The starting design is an antibody Fv set against a coiled-coil protein from Entamoeba histolytica. Every structure and outcome here comes from computation, with no affinity measured.

Target sequence: MQTPENPEITELKNQLEQLKVQKNELVQKKEEIEKQKSSTYLKSLLQQQNKQINQNCSELISKLMSNEITFDEFSTKFIELKTNSHLNIMLMGK

Starting design: VH: QVQLQQSGAELVRPGASVTLSCKASGYDLSKNVAHWVKQTPVHGLEWIGTIVLVLGVTAYNQKFKGKAILTAGKSSSTAYMELRSLTSEDSAVYYCTGPNGFEPYWGQGTLVTVSA VL: DVVMTQTPLSLPVSLGDQASISCRSSQSIVNSNGNSNLHWYLQKPGQSPNLLIYKVSNRASGVPDRFSGSGSGTDFTLKISRVEAEDLGVYFCSQNYRRSRTFGGGTKLEIK

The predicted pose of the binder on its target:
Amino acid sequence: MQTPENPEITELKNQLEQLKVQKNELVQKKEEIEKQKSSTYLKSLLQQQNKQINQNCSELISKLMSNEITFDEFSTKFIELKTNSHLNIMLMGK
Amino acid sequence: QVQLQQSGAELVRPGASVTLSCKASGYDLSKNVAHWVKQTPVHGLEWIGTIVLVLGVTAYNQKFKGKAILTAGKSSSTAYMELRSLTSEDSAVYYCTGPNGFEPYWGQGTLVTVSA
Amino acid sequence: DVVMTQTPLSLPVSLGDQASISCRSSQSIVNSNGNSNLHWYLQKPGQSPNLLIYKVSNRASGVPDRFSGSGSGTDFTLKISRVEAEDLGVYFCSQNYRRSRTFGGGTKLEIK
């Protein structure tokens, strides 16, 4: 019975899509106003954060495969990390 | 009562692709992990990759990156493996296993024969 | 990658004999929880592998108590106290330390 697990994930994905639209509008306005003030620095910080998130995701996968954490522990932390990584990508305006 | 039912034998030409399937009964329990394993007389048992079915997250043996692609069906009770650009070296019996980390359940195996 | 070396490659026995199969890893497979994820499988003729022993010494459901596993670090052993005809086939050890999942080369248990 896979269906009951999907509604919670689906709700999170819907909220993320709405946030993507809002973020893109704000990013475009910011880029127009502050070109000389460095969105490049902000993007660099978000890229550094995503590098750390990717390393943490890789470690979670390794722990799951070696039975060091349960599937529930893995899925909770992995979804949180991936949600944050996706939000960072949207904030970088790409 | 977990059972893994694999798709039937495949006879394919070099250069083609083939997709194998593995359907779990009772796989909707708390663990949604499937592994794929290749068996040949020369190399014995080789792990190909692992998929976390409900999330679609994968990890691959480096030897099989680009050769194998693991996906999950919409219900997350079926695992798929696509083998690309087939050669005679891909002729083997392929197993799916799971649902947990010590693989108590193995499918019956799928024979893939790549014939020139 | 972690290499698993099984010995012997072939083990001829008479029914009722004790059998012993060795599996050695090329490096420690002890994970952060202190567990060694070393498993044993039997592949009977014409069948897929079936789990016998998981995490070194735990018998899988339905496995007779004549099968026992032991070992630590890099050296592991499967013992069969009284071989029966249904025990014939190829035995494999495996490990899954982090992302490394490898199998031994197999030991064929056969009647003399």

Numbering runs sequentially along each chain. Binder residues are marked heavy or light, and the rest belong to the target.

The Fv straddles two target helices and the loop between them. Heavy CDR-H2 covers a hydrophobic patch that includes I61, M65, F71, F74 and F78. The light chain supplies polar contacts: light R98 pairs with E59, light R99 hydrogen-bonds to S58 and S62, and CDR-L1 reaches S66 and E68. Each mutant is compared with the reference, the best design so far, beginning with this one.

Light N96, in CDR-L3, hydrogen-bonds to the M65 backbone. Would light N96->L change how strongly the Fv binds?

Prediction: Yes, it binds more weakly. The mutant has no reliable pose to inspect. Leucine cannot supply the side-chain hydrogen bond, which may matter in this starting arrangement.

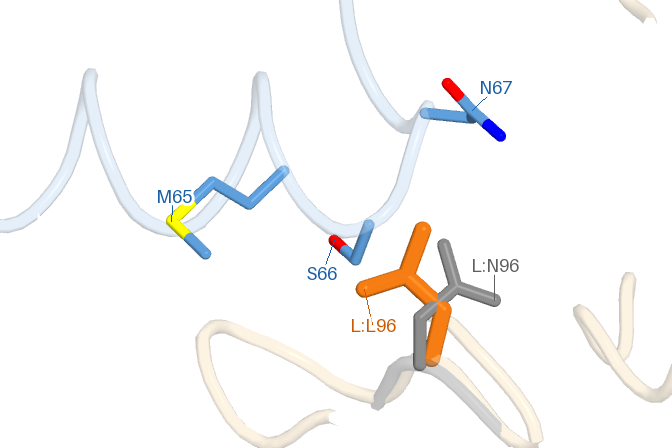
Light N96->L is overlaid near M65, S66 and N67, with the old side chain gray, the new one orange and target residues blue. Each close-up shows one of several predicted models, with close polar atoms joined by dashes; a bond that most other predictions lack is treated as absent in the text.

Heavy S30, in CDR-H1, only grazes F71. Does the heavy S30->T mutant lose affinity?

Prediction: No, affinity is preserved. Threonine grazes F71 too, so its extra methyl group seems to find little to do. The reference stays.

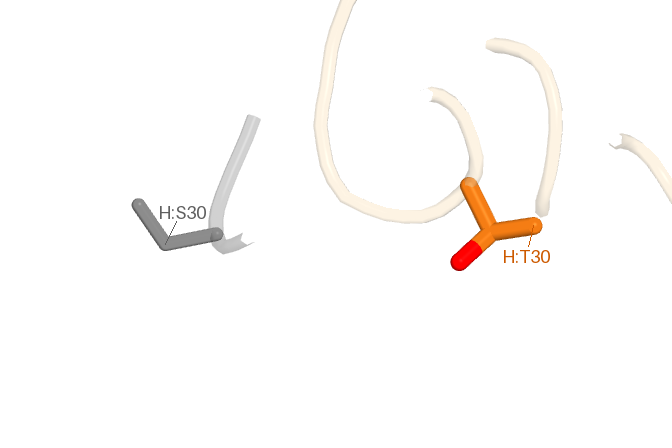
Heavy S30->T is shown with no target residue close enough to draw.

Light R101, in CDR-L3, lies against M65 and hydrogen-bonds to its backbone. Is there any binding benefit from light R101->L?

Prediction: Yes, there is a benefit, and this mutant becomes the reference. Leucine makes no lasting target contact, but heavy T50 now meets M65 and heavy N100 bonds to the L64 backbone. Removing a long, charged side chain may let the heavy chain settle around these hydrophobic residues.

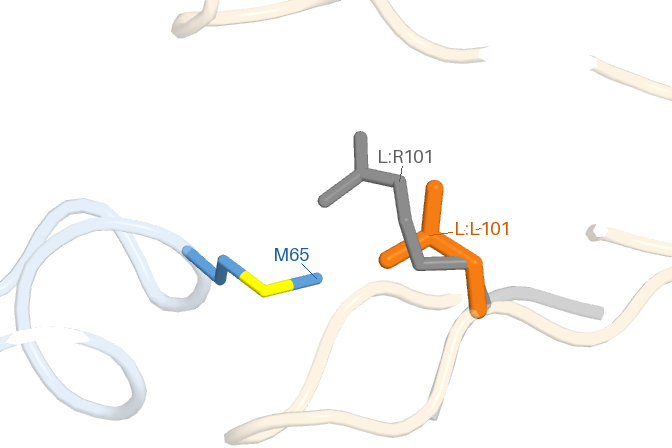
Light R101->L is shown beside M65.

In this reference, light N96 hydrogen-bonds to N67 as well as the M65 backbone. Can light N96->Q be regarded as beneficial for engaging the target?

Prediction: Yes, it is beneficial, and it is carried forward. Glutamine rests against S66 without those bonds. Heavy V33 gains L64, heavy V52 moves from F71 and F74 to L64 and M65, and heavy W47 leaves M65. The gain plausibly comes from this repacking.

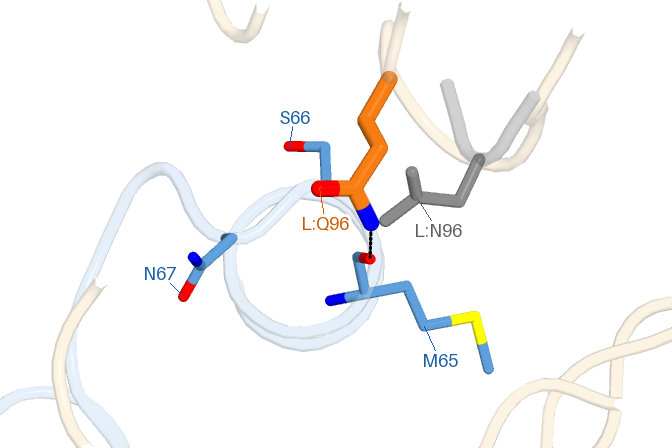
Light N96->Q is shown with M65, S66 and N67.

Heavy F102, in CDR-H3, lies against N67 and T70, and its backbone bonds to N67. Would heavy F102->L alter binding?

Prediction: No, binding is essentially the same. Leucine only brushes N67, while light S32 gains a backbone hydrogen bond to E68. The aromatic ring appears dispensable, though the reference keeps it.

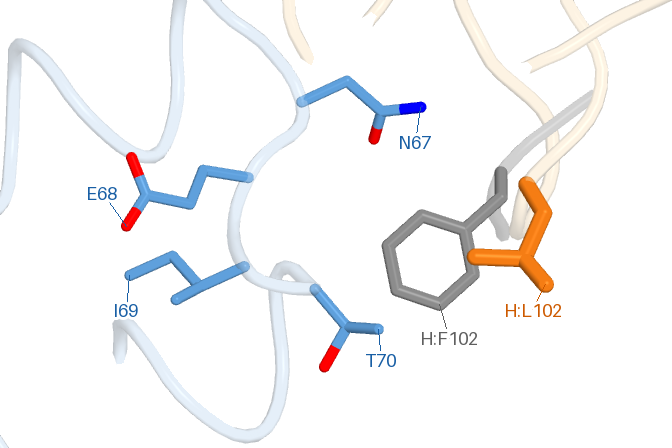
Heavy F102->L is shown with target residues N67 through T70.

Light L101 has no persistent contact with the target. Does restoring arginine, light L101->R, cost affinity?

Prediction: Yes, a great deal is lost, and no dependable pose emerges. Arginine may be especially hard to accommodate alongside light Q96. A position can evidently matter without touching the target.

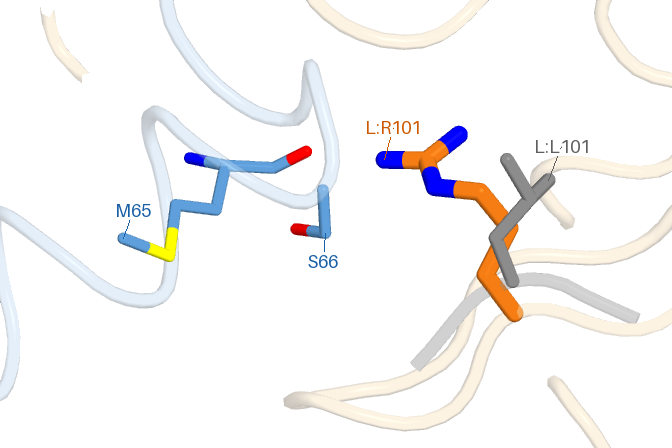
Light L101->R is overlaid near M65 and S66.

Light Y97, in CDR-L3, makes only glancing contact with S66. Does light Y97->W bring any binding benefit?

Prediction: It brings neither benefit nor harm, and is not kept. Tryptophan is just as marginal against S66, so the larger ring probably covers no useful target surface.

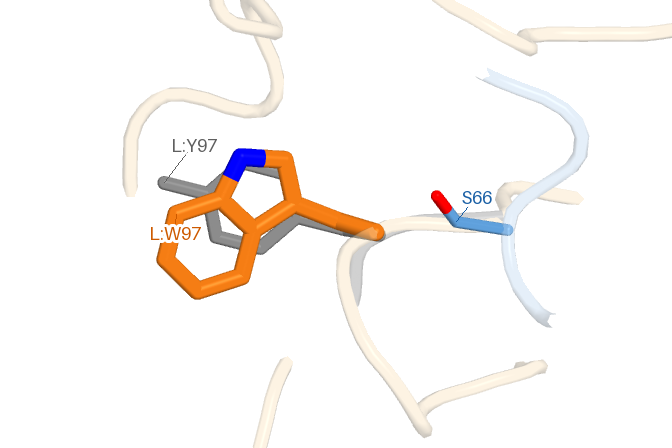
Light Y97->W is shown beside S66.

Heavy V54, in CDR-H2, sits against the F71 ring. Can heavy V54->T be counted as helpful?

Prediction: No, it is detrimental to binding. Threonine scarcely reaches F71, and nearby contacts reshuffle, with heavy L55 losing F78 and heavy A59 losing M65. The two side chains have similar shapes, suggesting that a hydroxyl suits this aromatic surface less well than a methyl.

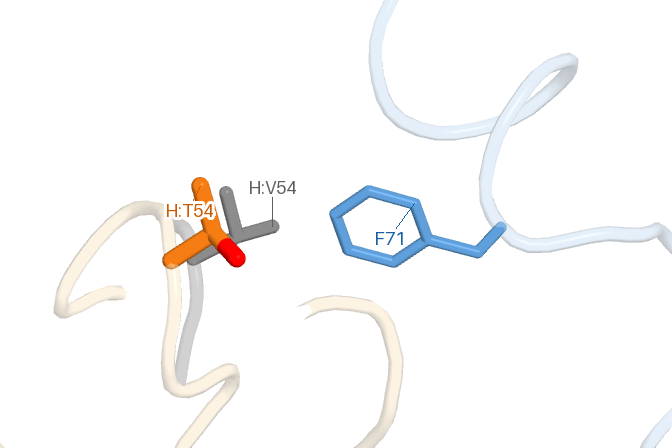
Heavy V54->T is shown beside F71.

Light Q96 rests against S66. Would light Q96->L leave the Fv binding any differently?

Prediction: No, there is essentially no difference, so glutamine stays. Leucine also rests against S66. Heavy F102 loses T70 and its bond to N67, while light S32 gains a backbone bond to E68. Leucine here hurt the starting design, so its acceptability seems to depend on light L101, and fit may now count for more than polarity.

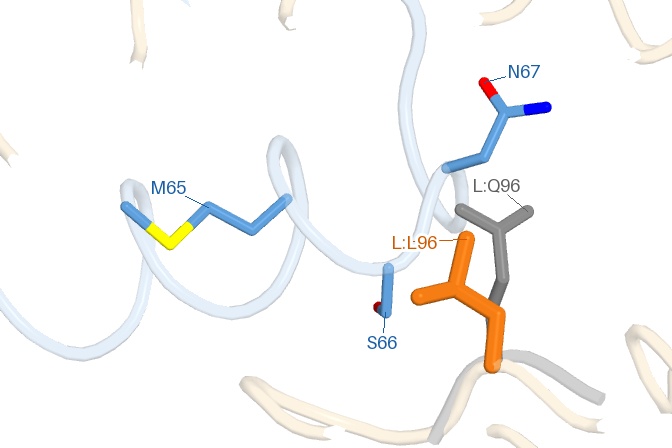
Light Q96->L is shown with M65, S66 and N67.

Heavy G101, in CDR-H3, just brushes N67. Does the heavy G101->S mutant lose affinity?

Prediction: Yes, affinity is lost. Serine brushes N67 in the same way, so the contacts offer no explanation. The loop may need a backbone shape that glycine adopts more easily.

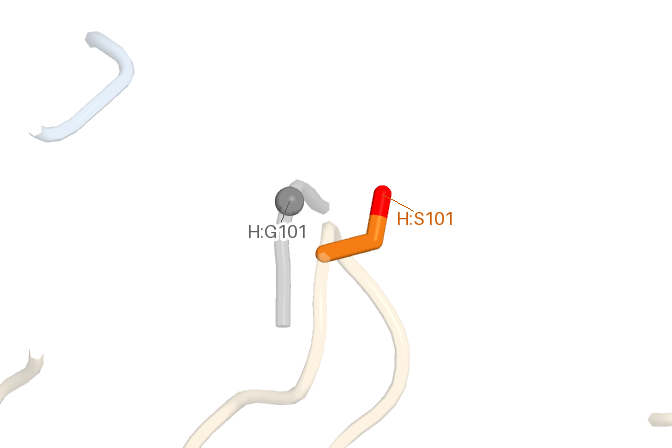
Heavy G101->S is shown without any target residue in drawing range.

Heavy L55, in CDR-H2, nestles against F74 and F78. Is anything gained in binding from heavy L55->G?

Prediction: No, it is a severe liability. Glycine holds no contact with the target. Heavy V52 shifts toward F71 and F74, while heavy A59 loses M65 and heavy P99 loses N67. Leucine likely anchors the loop by covering the aromatic patch.

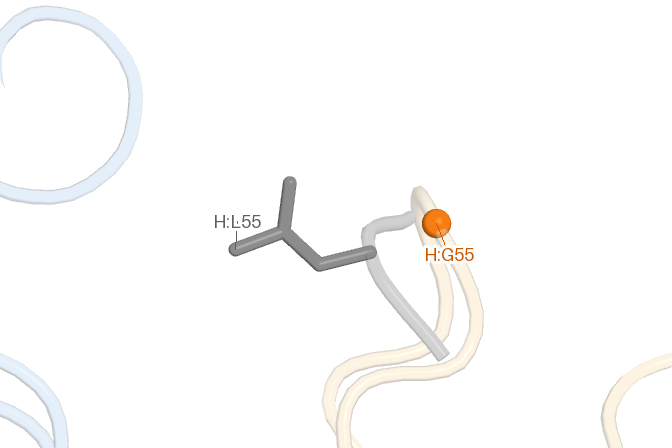
Heavy L55->G is shown with no target residue near enough to appear.

Heavy P99, in CDR-H3, lies against N67. Can heavy P99->E be regarded as good for binding?

Prediction: No, it is strongly detrimental. Glutamate keeps the contact and even adds a hydrogen bond to N67, though heavy F102 loses its own bond there and its contact with T70. Partly burying a charge, or losing proline's rigidity, may cost much more than the new bond returns.

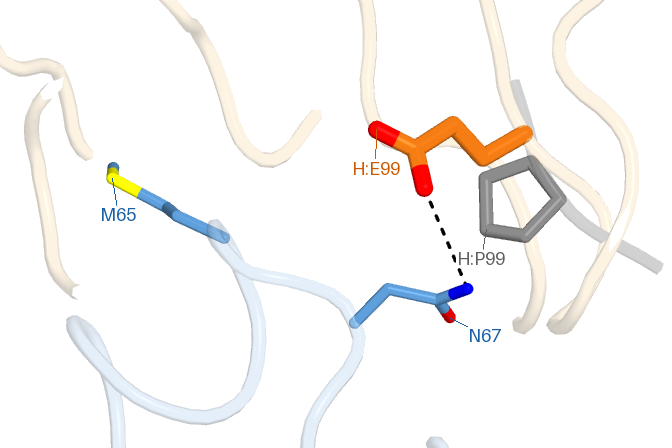
Heavy P99->E is shown with M65 and N67.

Heavy N32, in CDR-H1, has only a faint contact with F71. Would heavy N32->D make a difference to binding?

Prediction: Yes, binding is far weaker. Aspartate touches F71 just as faintly, and heavy F102 again loses T70 and its bond to N67. That loss is harmless in light Q96->L, so a likelier cause is the new negative charge near a hydrophobic surface.

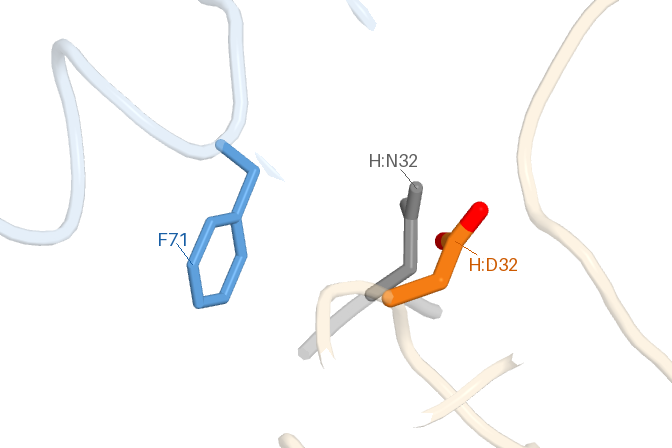
Heavy N32->D is shown beside F71.

The reference still has light Q96 against S66. Does the light Q96->H mutant give up affinity?

Prediction: Yes, the loss is large. Histidine only skims M65 and S66. Heavy V52 and heavy A59 leave M65, and heavy L55 leaves F78, despite gains elsewhere that include a salt bridge from heavy K31 to D72. A rigid ring may fit poorly where glutamine and leucine can adapt.

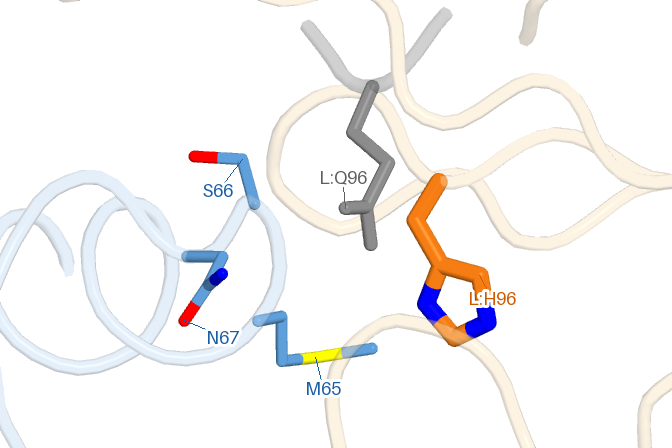
Light Q96->H is shown with M65, S66 and N67.

Heavy V33, in CDR-H1, sits against L64. Is there any binding benefit from heavy V33->M?

Prediction: None, it is a liability. Methionine reaches both L64 and M65, but the pose moves. Heavy V52 loses those same residues, and heavy L55 gives up F78 to heavy V57. The longer side chain probably crowds out its neighbor.

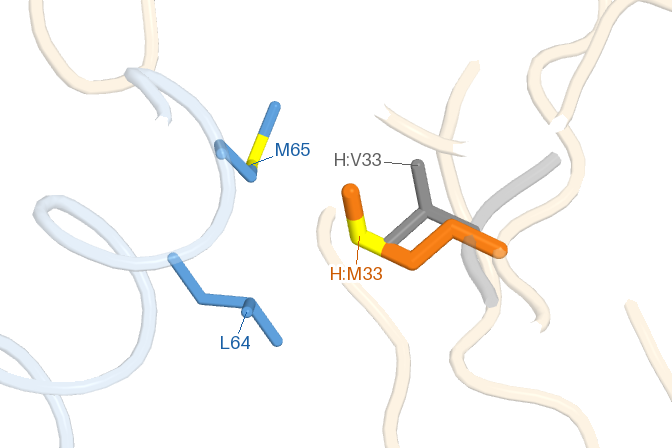
Heavy V33->M is shown with L64 and M65.

Light N37, in CDR-L1, hydrogen-bonds to the S66 backbone. Can light N37->S be considered beneficial?

Prediction: Yes, binding improves, and this mutant becomes the reference. Serine keeps the bond. Light K55, in CDR-L2, now contacts N67 and bonds to its backbone, and heavy F102 gains I69, although heavy P99 leaves N67. The shorter side chain may let the target loop approach more closely.

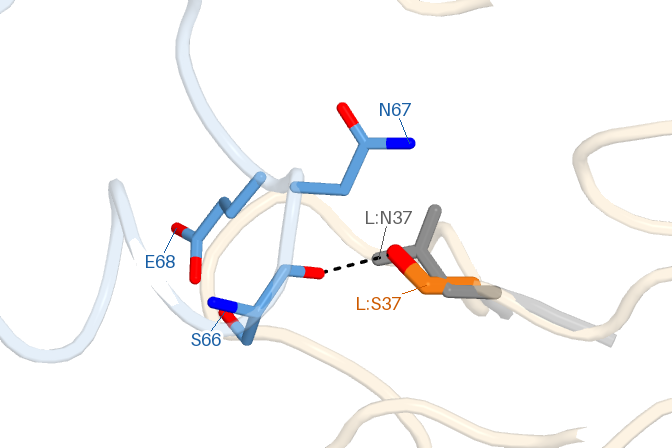
Light N37->S is shown with S66, N67 and E68.

Heavy P104, in CDR-H3, makes no sustained target contact. Would heavy P104->Y change the strength of binding?

Prediction: No, it is about the same, and the replacement is not kept. Tyrosine reaches N67 and light H39 gains a hydrogen bond to it, but light K55 no longer packs there. The exchange appears to be even.

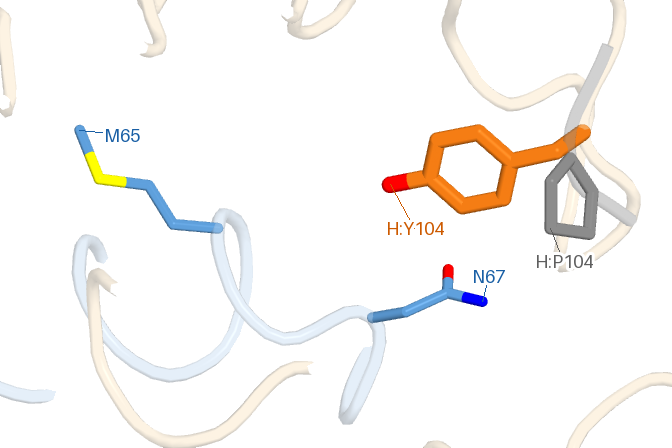
Heavy P104->Y is shown with M65 and N67.

The best design carries light R101->L, light N96->Q and light N37->S. It is predicted to bind far better than the start, with moderate confidence in the modelled interface.

Final design: VH: QVQLQQSGAELVRPGASVTLSCKASGYDLSKNVAHWVKQTPVHGLEWIGTIVLVLGVTAYNQKFKGKAILTAGKSSSTAYMELRSLTSEDSAVYYCTGPNGFEPYWGQGTLVTVSA VL: DVVMTQTPLSLPVSLGDQASISCRSSQSIVNSNGNSSLHWYLQKPGQSPNLLIYKVSNRASGVPDRFSGSGSGTDFTLKISRVEAEDLGVYFCSQQYRRSLTFGGGTKLEIK

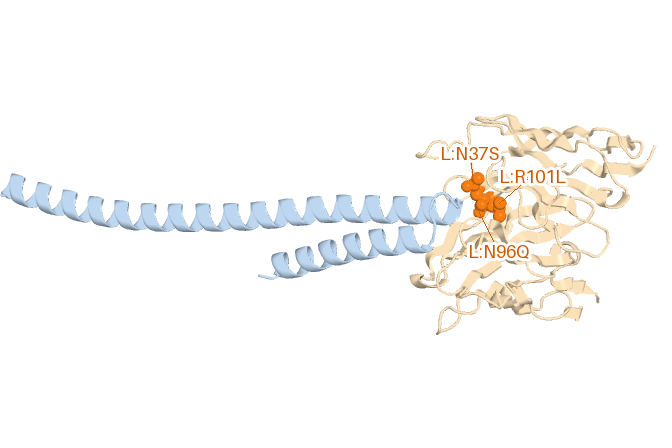
The whole final complex shows the target in pale blue, the binder in pale orange and the replaced side chains as orange spheres.

The predictions favor nonpolar cover for the target's hydrophobic patch: heavy L55 on I61, F74 and F78, heavy V54 on F71, and compact heavy V33 and V52 around L64 and M65. Along S66 and N67, they favor a small hydrogen-bonding serine at light 37 and an uncharged leucine at light 101. With that leucine present, light 96 takes glutamine or leucine, and in the final model the glutamine also bonds to the M65 backbone. Light R98 and R99 keep their polar contacts with E59, S58 and S62, though neither is tested by replacement.

The predictions argue against stripping the side chain from heavy 55, making heavy 54 polar, lengthening heavy 33 or giving heavy G101 a side chain. They also disfavor acids at heavy 32 and 99, histidine at light 96 and arginine at light 101. Overall, they favor side chains that let the whole interface fit over ones that add a contact at their neighbors' expense.